User: The target is a Chloroflexota bacterium's pyridoxamine 5'-phosphate oxidase putative domain-containing protein.

Target sequence: MPTLEQLEEQTKVAEELWMTTRRPDGGSASYPLWFVLDGQRLYILAAESSSEVSDVKQDSRVDVAIGAVDSPDRLAMIADVMEEESWVPMMIDLLQKKYAGAHAERMDRTSQAAQSGHVIIKLKPAE

Starting nanobody, numbered sequentially: QVQLVESGGGSVQAGGSLRLSCAASGSVDNIRPMGWFRQAPGKEREGVAALFTREGYIYYADSVKGRFTVSLDNAKNTVYLQMNSLKPEDTALYYCAALADDDEDDDQGDDKTYWGQGTQVTVSA

Reply: All structures and binding effects here are computed predictions, not experimental findings.

User: Should the binder swaps R32L, F52W and T113Y weaken binding?

Reply: No, predicted binding is about the same, so the starting design stays. In CDR1, L32 largely leaves the target's D38 and G39 but removes a positive charge near its R41. In CDR2, W52 trades target M90 for W87. In CDR3, Y113 gives up hydrogen bonds to target E84 and W87 while reaching M82. Gains and losses may cancel.

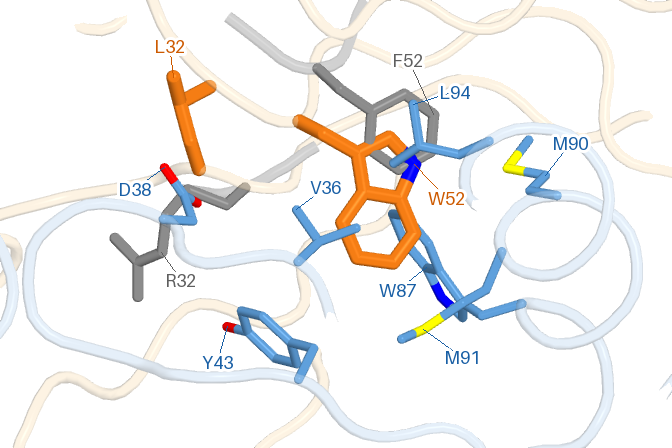
Binder swaps F52W and R32L near target D38, W87 and L94, with old side chains gray, new ones orange and target residues blue. Only one of the repeated predictions is pictured each time, with dashes for its possible hydrogen bonds; the description keeps to bonds found in a majority of the models.

User: Should I expect R32Y, P33G and D111S to boost binding?

Reply: No, expect no change, so none is kept. Y32 rests against target Y43, while neighboring G33 loses most of proline's contact with target W87. In CDR3, S111 replaces a salt bridge to target K122 with a hydrogen bond and lets go of Y43 and M82.

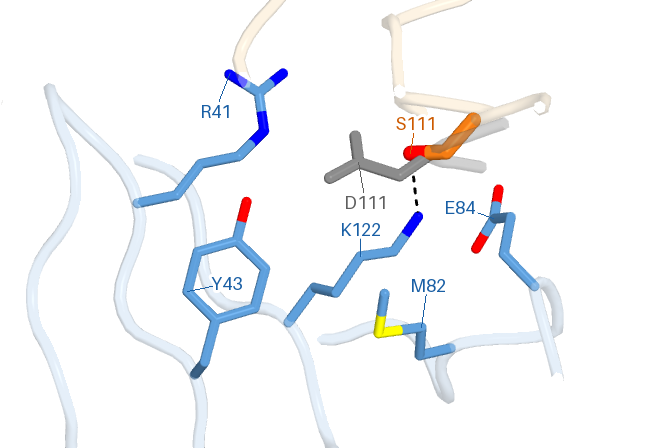
D111S beside target Y43, M82 and K122.

User: How does L99H stack up against the starting design?

Reply: Ahead in the predictions, making it the best design so far. This CDR3 leucine lies against target M82 and W87; histidine keeps M82 and hydrogen-bonds to D80. The pose shifts, and binder N30 and R32 gain hydrogen bonds to target K122 and Y43, though binder D111 loses its bonds to both. A polar ring seems to suit this border between greasy and charged residues.

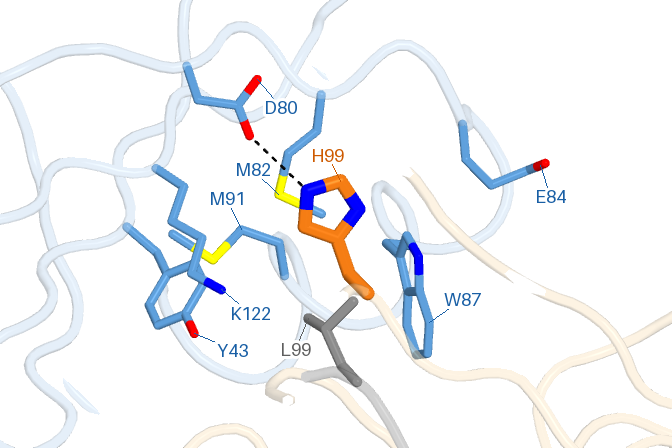
L99H among target D80, M82 and W87.

User: Does P33M improve recognition of the target?

Reply: No, predicted recognition is unaffected, and proline stays. Methionine keeps target M82 and W87 but exchanges Y43 for M90. The binder shifts and loses those new N30 and R32 hydrogen bonds, perhaps offsetting the longer reach.

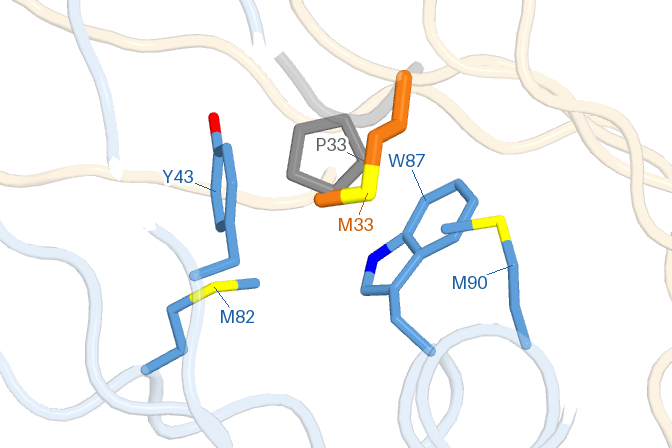
P33M with target Y43, M82, W87 and M90.

User: Imagine adding R32K, A50Y and Y57F to the best design so far. How would affinity compare?

Reply: Predicted affinity is lower, so they are dropped. K32 loses arginine's salt bridge to target D38 and its backbone hydrogen bonds to Y43 and K122. In CDR2, Y50 adds target W87 to alanine's M90 contact, while F57 keeps L94 but loses V36 and K98. The losses may outweigh the added packing.

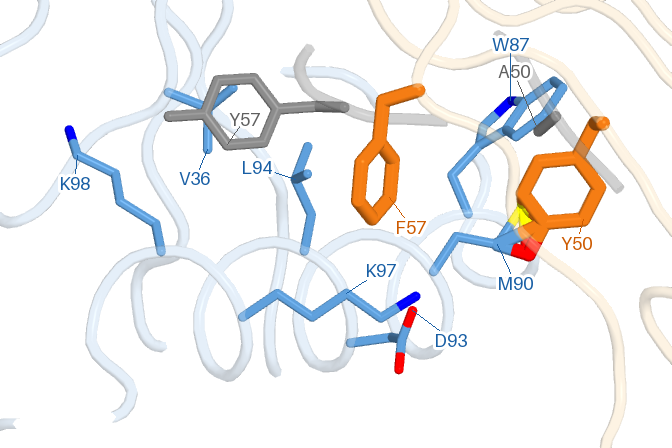
Y57F and A50Y near target W87, M90 and L94.

User: Should F52M make binding worse?

Reply: No, it should bind about equally, and it is set aside. Phenylalanine touches target Y43, W87, M90, L94 and I120; methionine covers M90, M91 and L94. A flexible hydrophobic chain apparently serves as well as a ring.

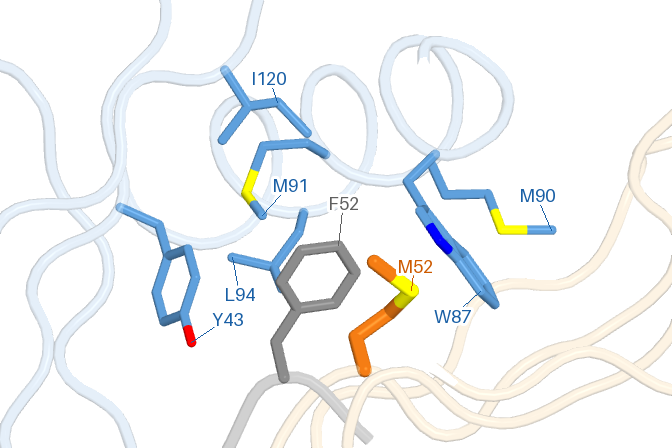
F52M facing target M90, M91 and L94.

User: Is a boost likely from D101E?

Reply: No change is predicted, so aspartate stays. Either acid at this CDR3 position forms salt bridges with target R41 and K122. Glutamate's extra carbon adds packing against both, without evident benefit.

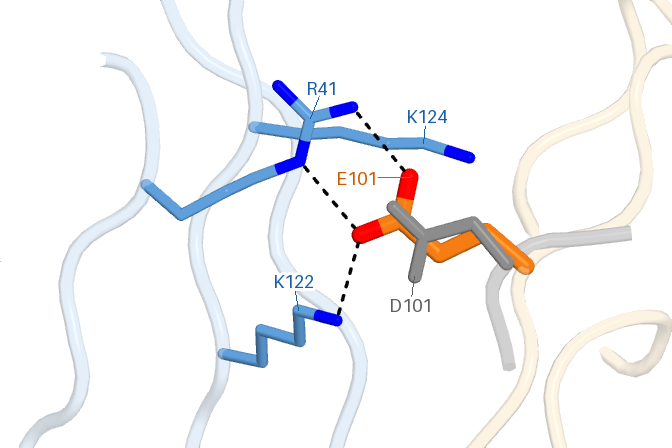
D101E beside target R41 and K122.

User: Where does G35N stand against the best design so far?

Reply: Far behind in predicted binding, and it is discarded. This CDR1 glycine only grazes target W87, whereas asparagine presses against W87 and M90. The pose shifts, and binder N30 and R32 lose hydrogen bonds to target K122. There is probably too little room for a side chain, and these greasy neighbors offer an amide little.

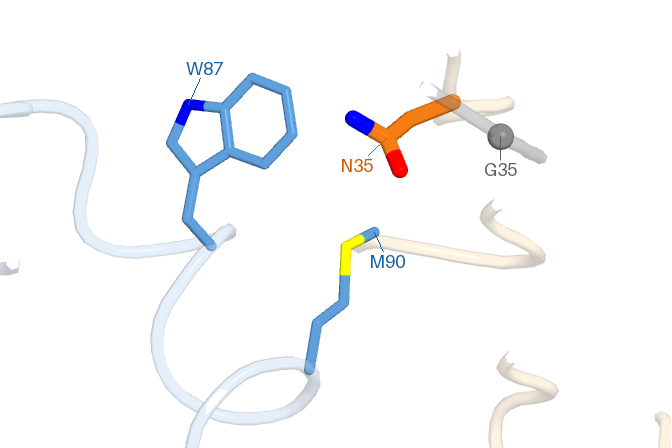
G35N against target W87 and M90.

User: Do D29Y, Y59K and D105N improve recognition?

Reply: No, predicted recognition worsens, so none carries forward. In CDR1, Y29 forfeits aspartate's salt bridge to target R41, a plausible cost. In CDR2, K59 keeps target M90 and D93 and adds P89. Position 105 in CDR3 has little target contact either way.

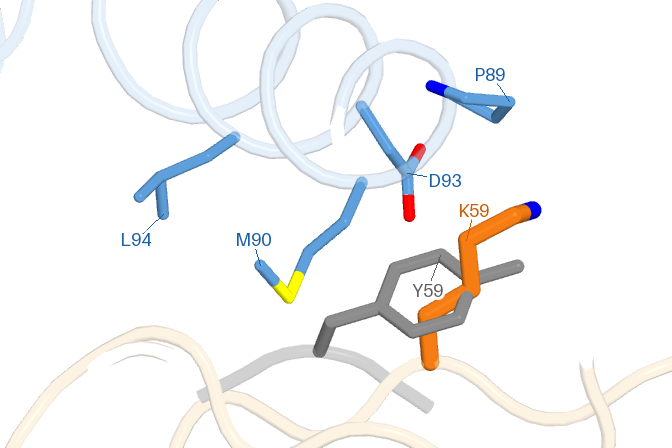
Y59K near target P89, M90 and D93.

User: Suppose the only difference is P33I. What happens to affinity?

Reply: Predicted affinity is comparable, and proline remains. Isoleucine retains target W87 and gains M90 but loses Y43 and M82, apparently an even exchange of hydrophobic contacts.

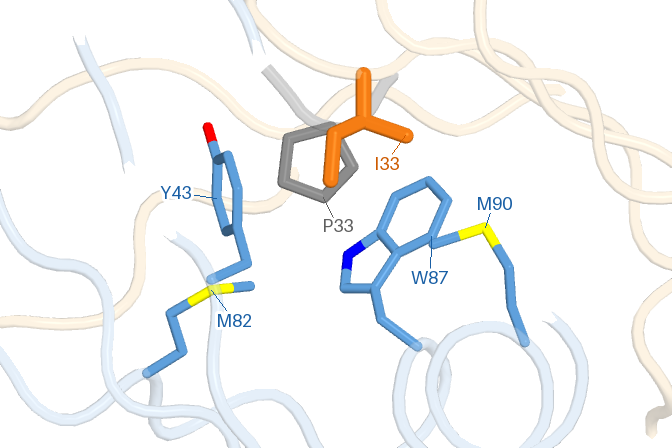
P33I with target Y43, M82, W87 and M90.

User: Should P33M, A50R and F52M together bind worse?

Reply: No, they should bind better, and this becomes the best design so far. In a shifted pose, M33 keeps target Y43, M82 and W87 and adds M90. M52 holds target Y43, M90 and L94, gaining D38 but losing W87 and I120. Where alanine touches only target M90, R50 also lies along W87 and P89 and hydrogen-bonds to the S86 backbone.

Arginine's long stem and polar tip may suit this helix. Each methionine swap is neutral alone, but A50R is never isolated, so the credit belongs to the combination.

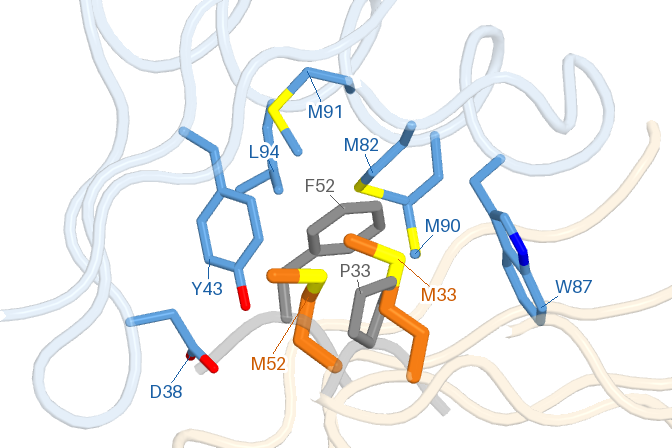
F52M and P33M near target Y43, W87, M90 and L94.

User: Should I expect M33G, H99L and D111S to boost binding?

Reply: No, expect a large decline, so they are rejected. G33 abandons nearly all of methionine's hydrophobic contacts. L99 loses target M82 and histidine's hydrogen bond, now to K122. S111 bonds to target K122 but loses M82 and the E83 and E84 backbone. All three leave M82, which may contribute.

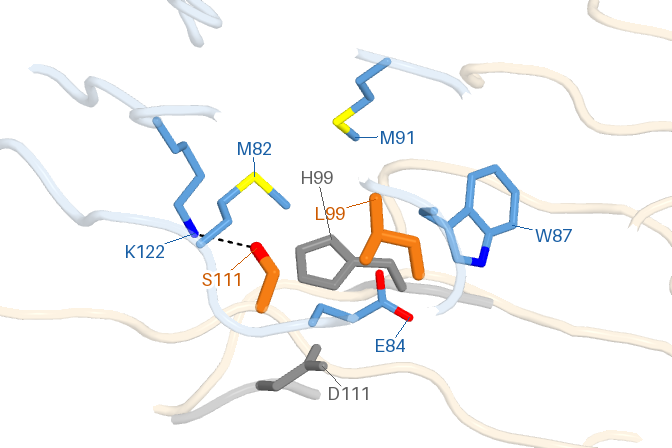
D111S and H99L near target M82, E84 and K122, with the old binder laid onto the new pose.

User: How do D101E, D106S and D107N stack up?

Reply: Ahead, by prediction, giving a new best design so far. E101 retains both salt bridges and adds packing on target K122. Further along CDR3, position 106 has no lasting contact either way, and N107 only brushes target S60 and I78. The contacts don't clearly explain the gain. Since D101E alone is neutral earlier, removing two negative charges from an acidic loop may help.

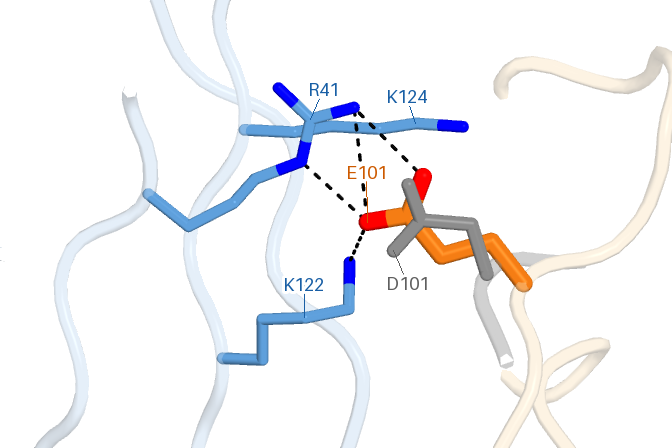
D101E with target R41, K122 and K124.

User: Do L51Y, E55I and Y59H confer better recognition?

Reply: No, predicted recognition is far worse, so these CDR2 swaps are dropped. Position 51 hardly reaches target M90 either way, and H59 keeps tyrosine's partners. I55 removes a negative charge near target E8 and D38 but loses a hydrogen bond to the G39 backbone, as does binder R32. Losing that grip may matter, though no swap is isolated.

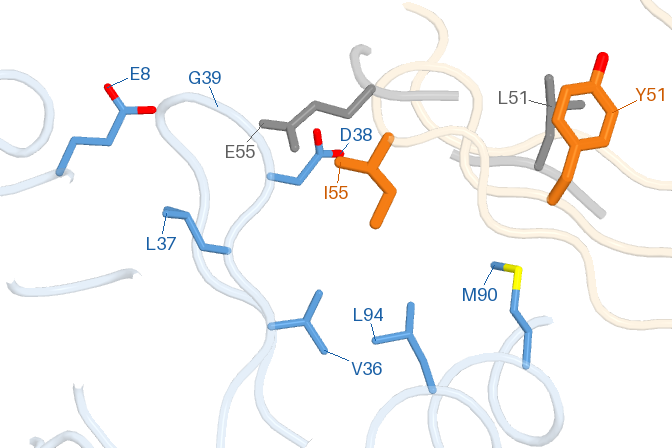
E55I and L51Y near target D38, G39 and M90.

User: Imagine changing only S106Y. How would affinity compare?

Reply: It is roughly unchanged in the model, so serine stays. Unlike serine, tyrosine packs against and hydrogen-bonds with target K124 and P125. These extra contacts bring no evident gain, and the reason is unclear.

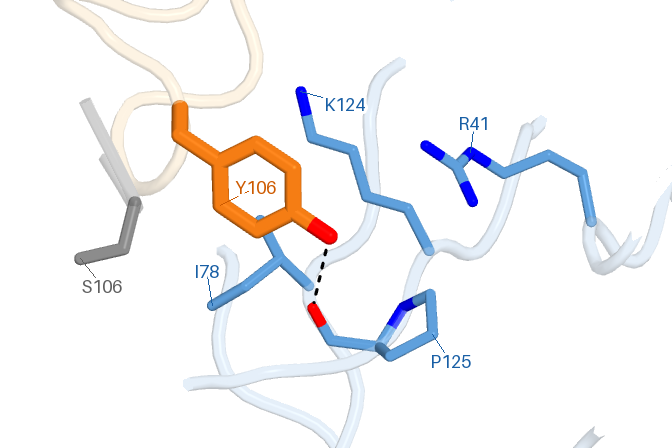
S106Y beside target K124 and P125.

User: Should M33I, G35L and N107L weaken binding?

Reply: Yes, predicted binding is far worse, and they are discarded. No reliable pose emerges, so the new contacts are unknown. Beforehand, M33 covers the patch around target W87, while G35 and N107 scarcely touch the target. Crowding at 35 would fit the G35N result, but the other swaps could contribute.

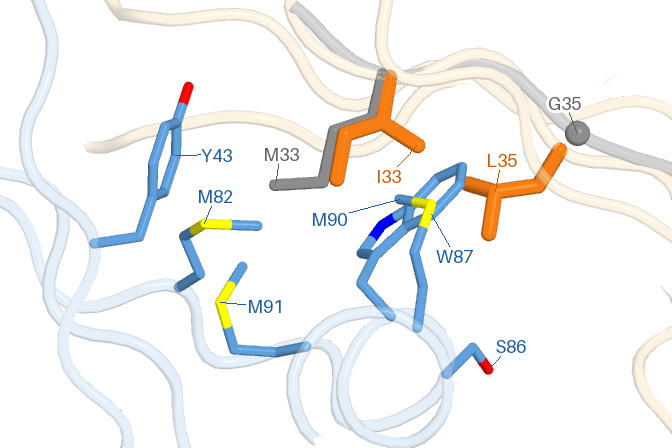
M33I and G35L near target W87 and M90, with the variant laid onto the earlier design's pose.

User: Would R32K, Y57F and E101G give a boost?

Reply: No, a large decline is expected, so none is kept. K32 loses the hydrogen bond to target G39 yet remains near positive R41. F57, lacking a hydroxyl, loses the bond to target D93, along with M90 and K97 contacts. G101 removes both salt bridges. Each loss could play a part.

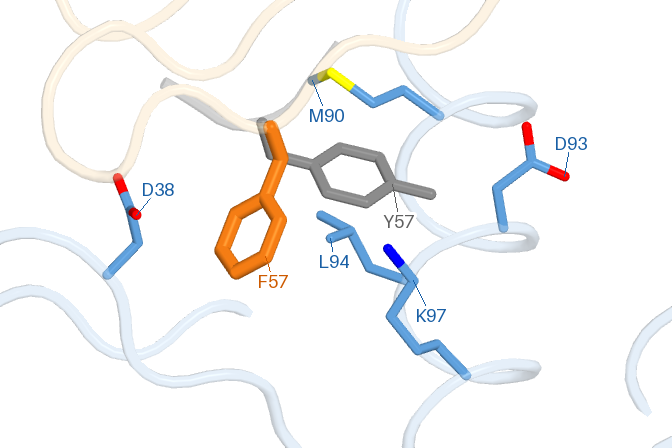
Y57F near target D93, L94 and K97.

User: Which design is best overall, and what does this target want?

Reply: The best carries P33M, A50R, F52M, L99H, D101E, D106S and D107N. It is predicted to bind far better than the start, with a confidently modelled interface.

Final sequence: QVQLVESGGGSVQAGGSLRLSCAASGSVDNIRMMGWFRQAPGKEREGVARLMTREGYIYYADSVKGRFTVSLDNAKNTVYLQMNSLKPEDTALYYCAAHAEDDEDSNQGDDKTYWGQGTQVTVSA

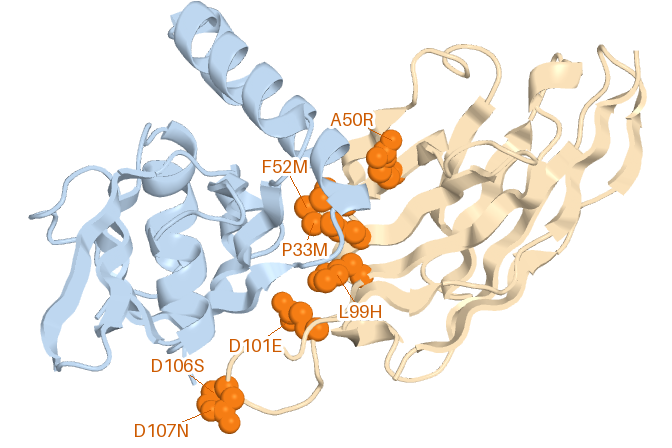
The final complex, with the target pale blue, the binder pale orange and side chains that differ from the start as orange spheres.

The predictions favor covering the target's Y43, M82, W87, M90 and L94 with hydrophobic side chains at binder positions 33 and 52, where several shapes are tolerated. They favor the methionine pair together with R50, and histidine over leucine at 99. Binder framework residue F37 and CDR3 residues A97 and T113 also surround target W87.

Around that patch, the favored design has an acid at binder 101 for target R41 and K122, Y57 for target D93, and R32 and E55 for the target's G39 backbone, with neutral polar residues at binder 106 and 107. The predictions disfavor replacing binder G35 with asparagine, and probably with anything bulky. They also disfavor combinations that strip away the polar anchors, although those declines cannot be pinned on single swaps.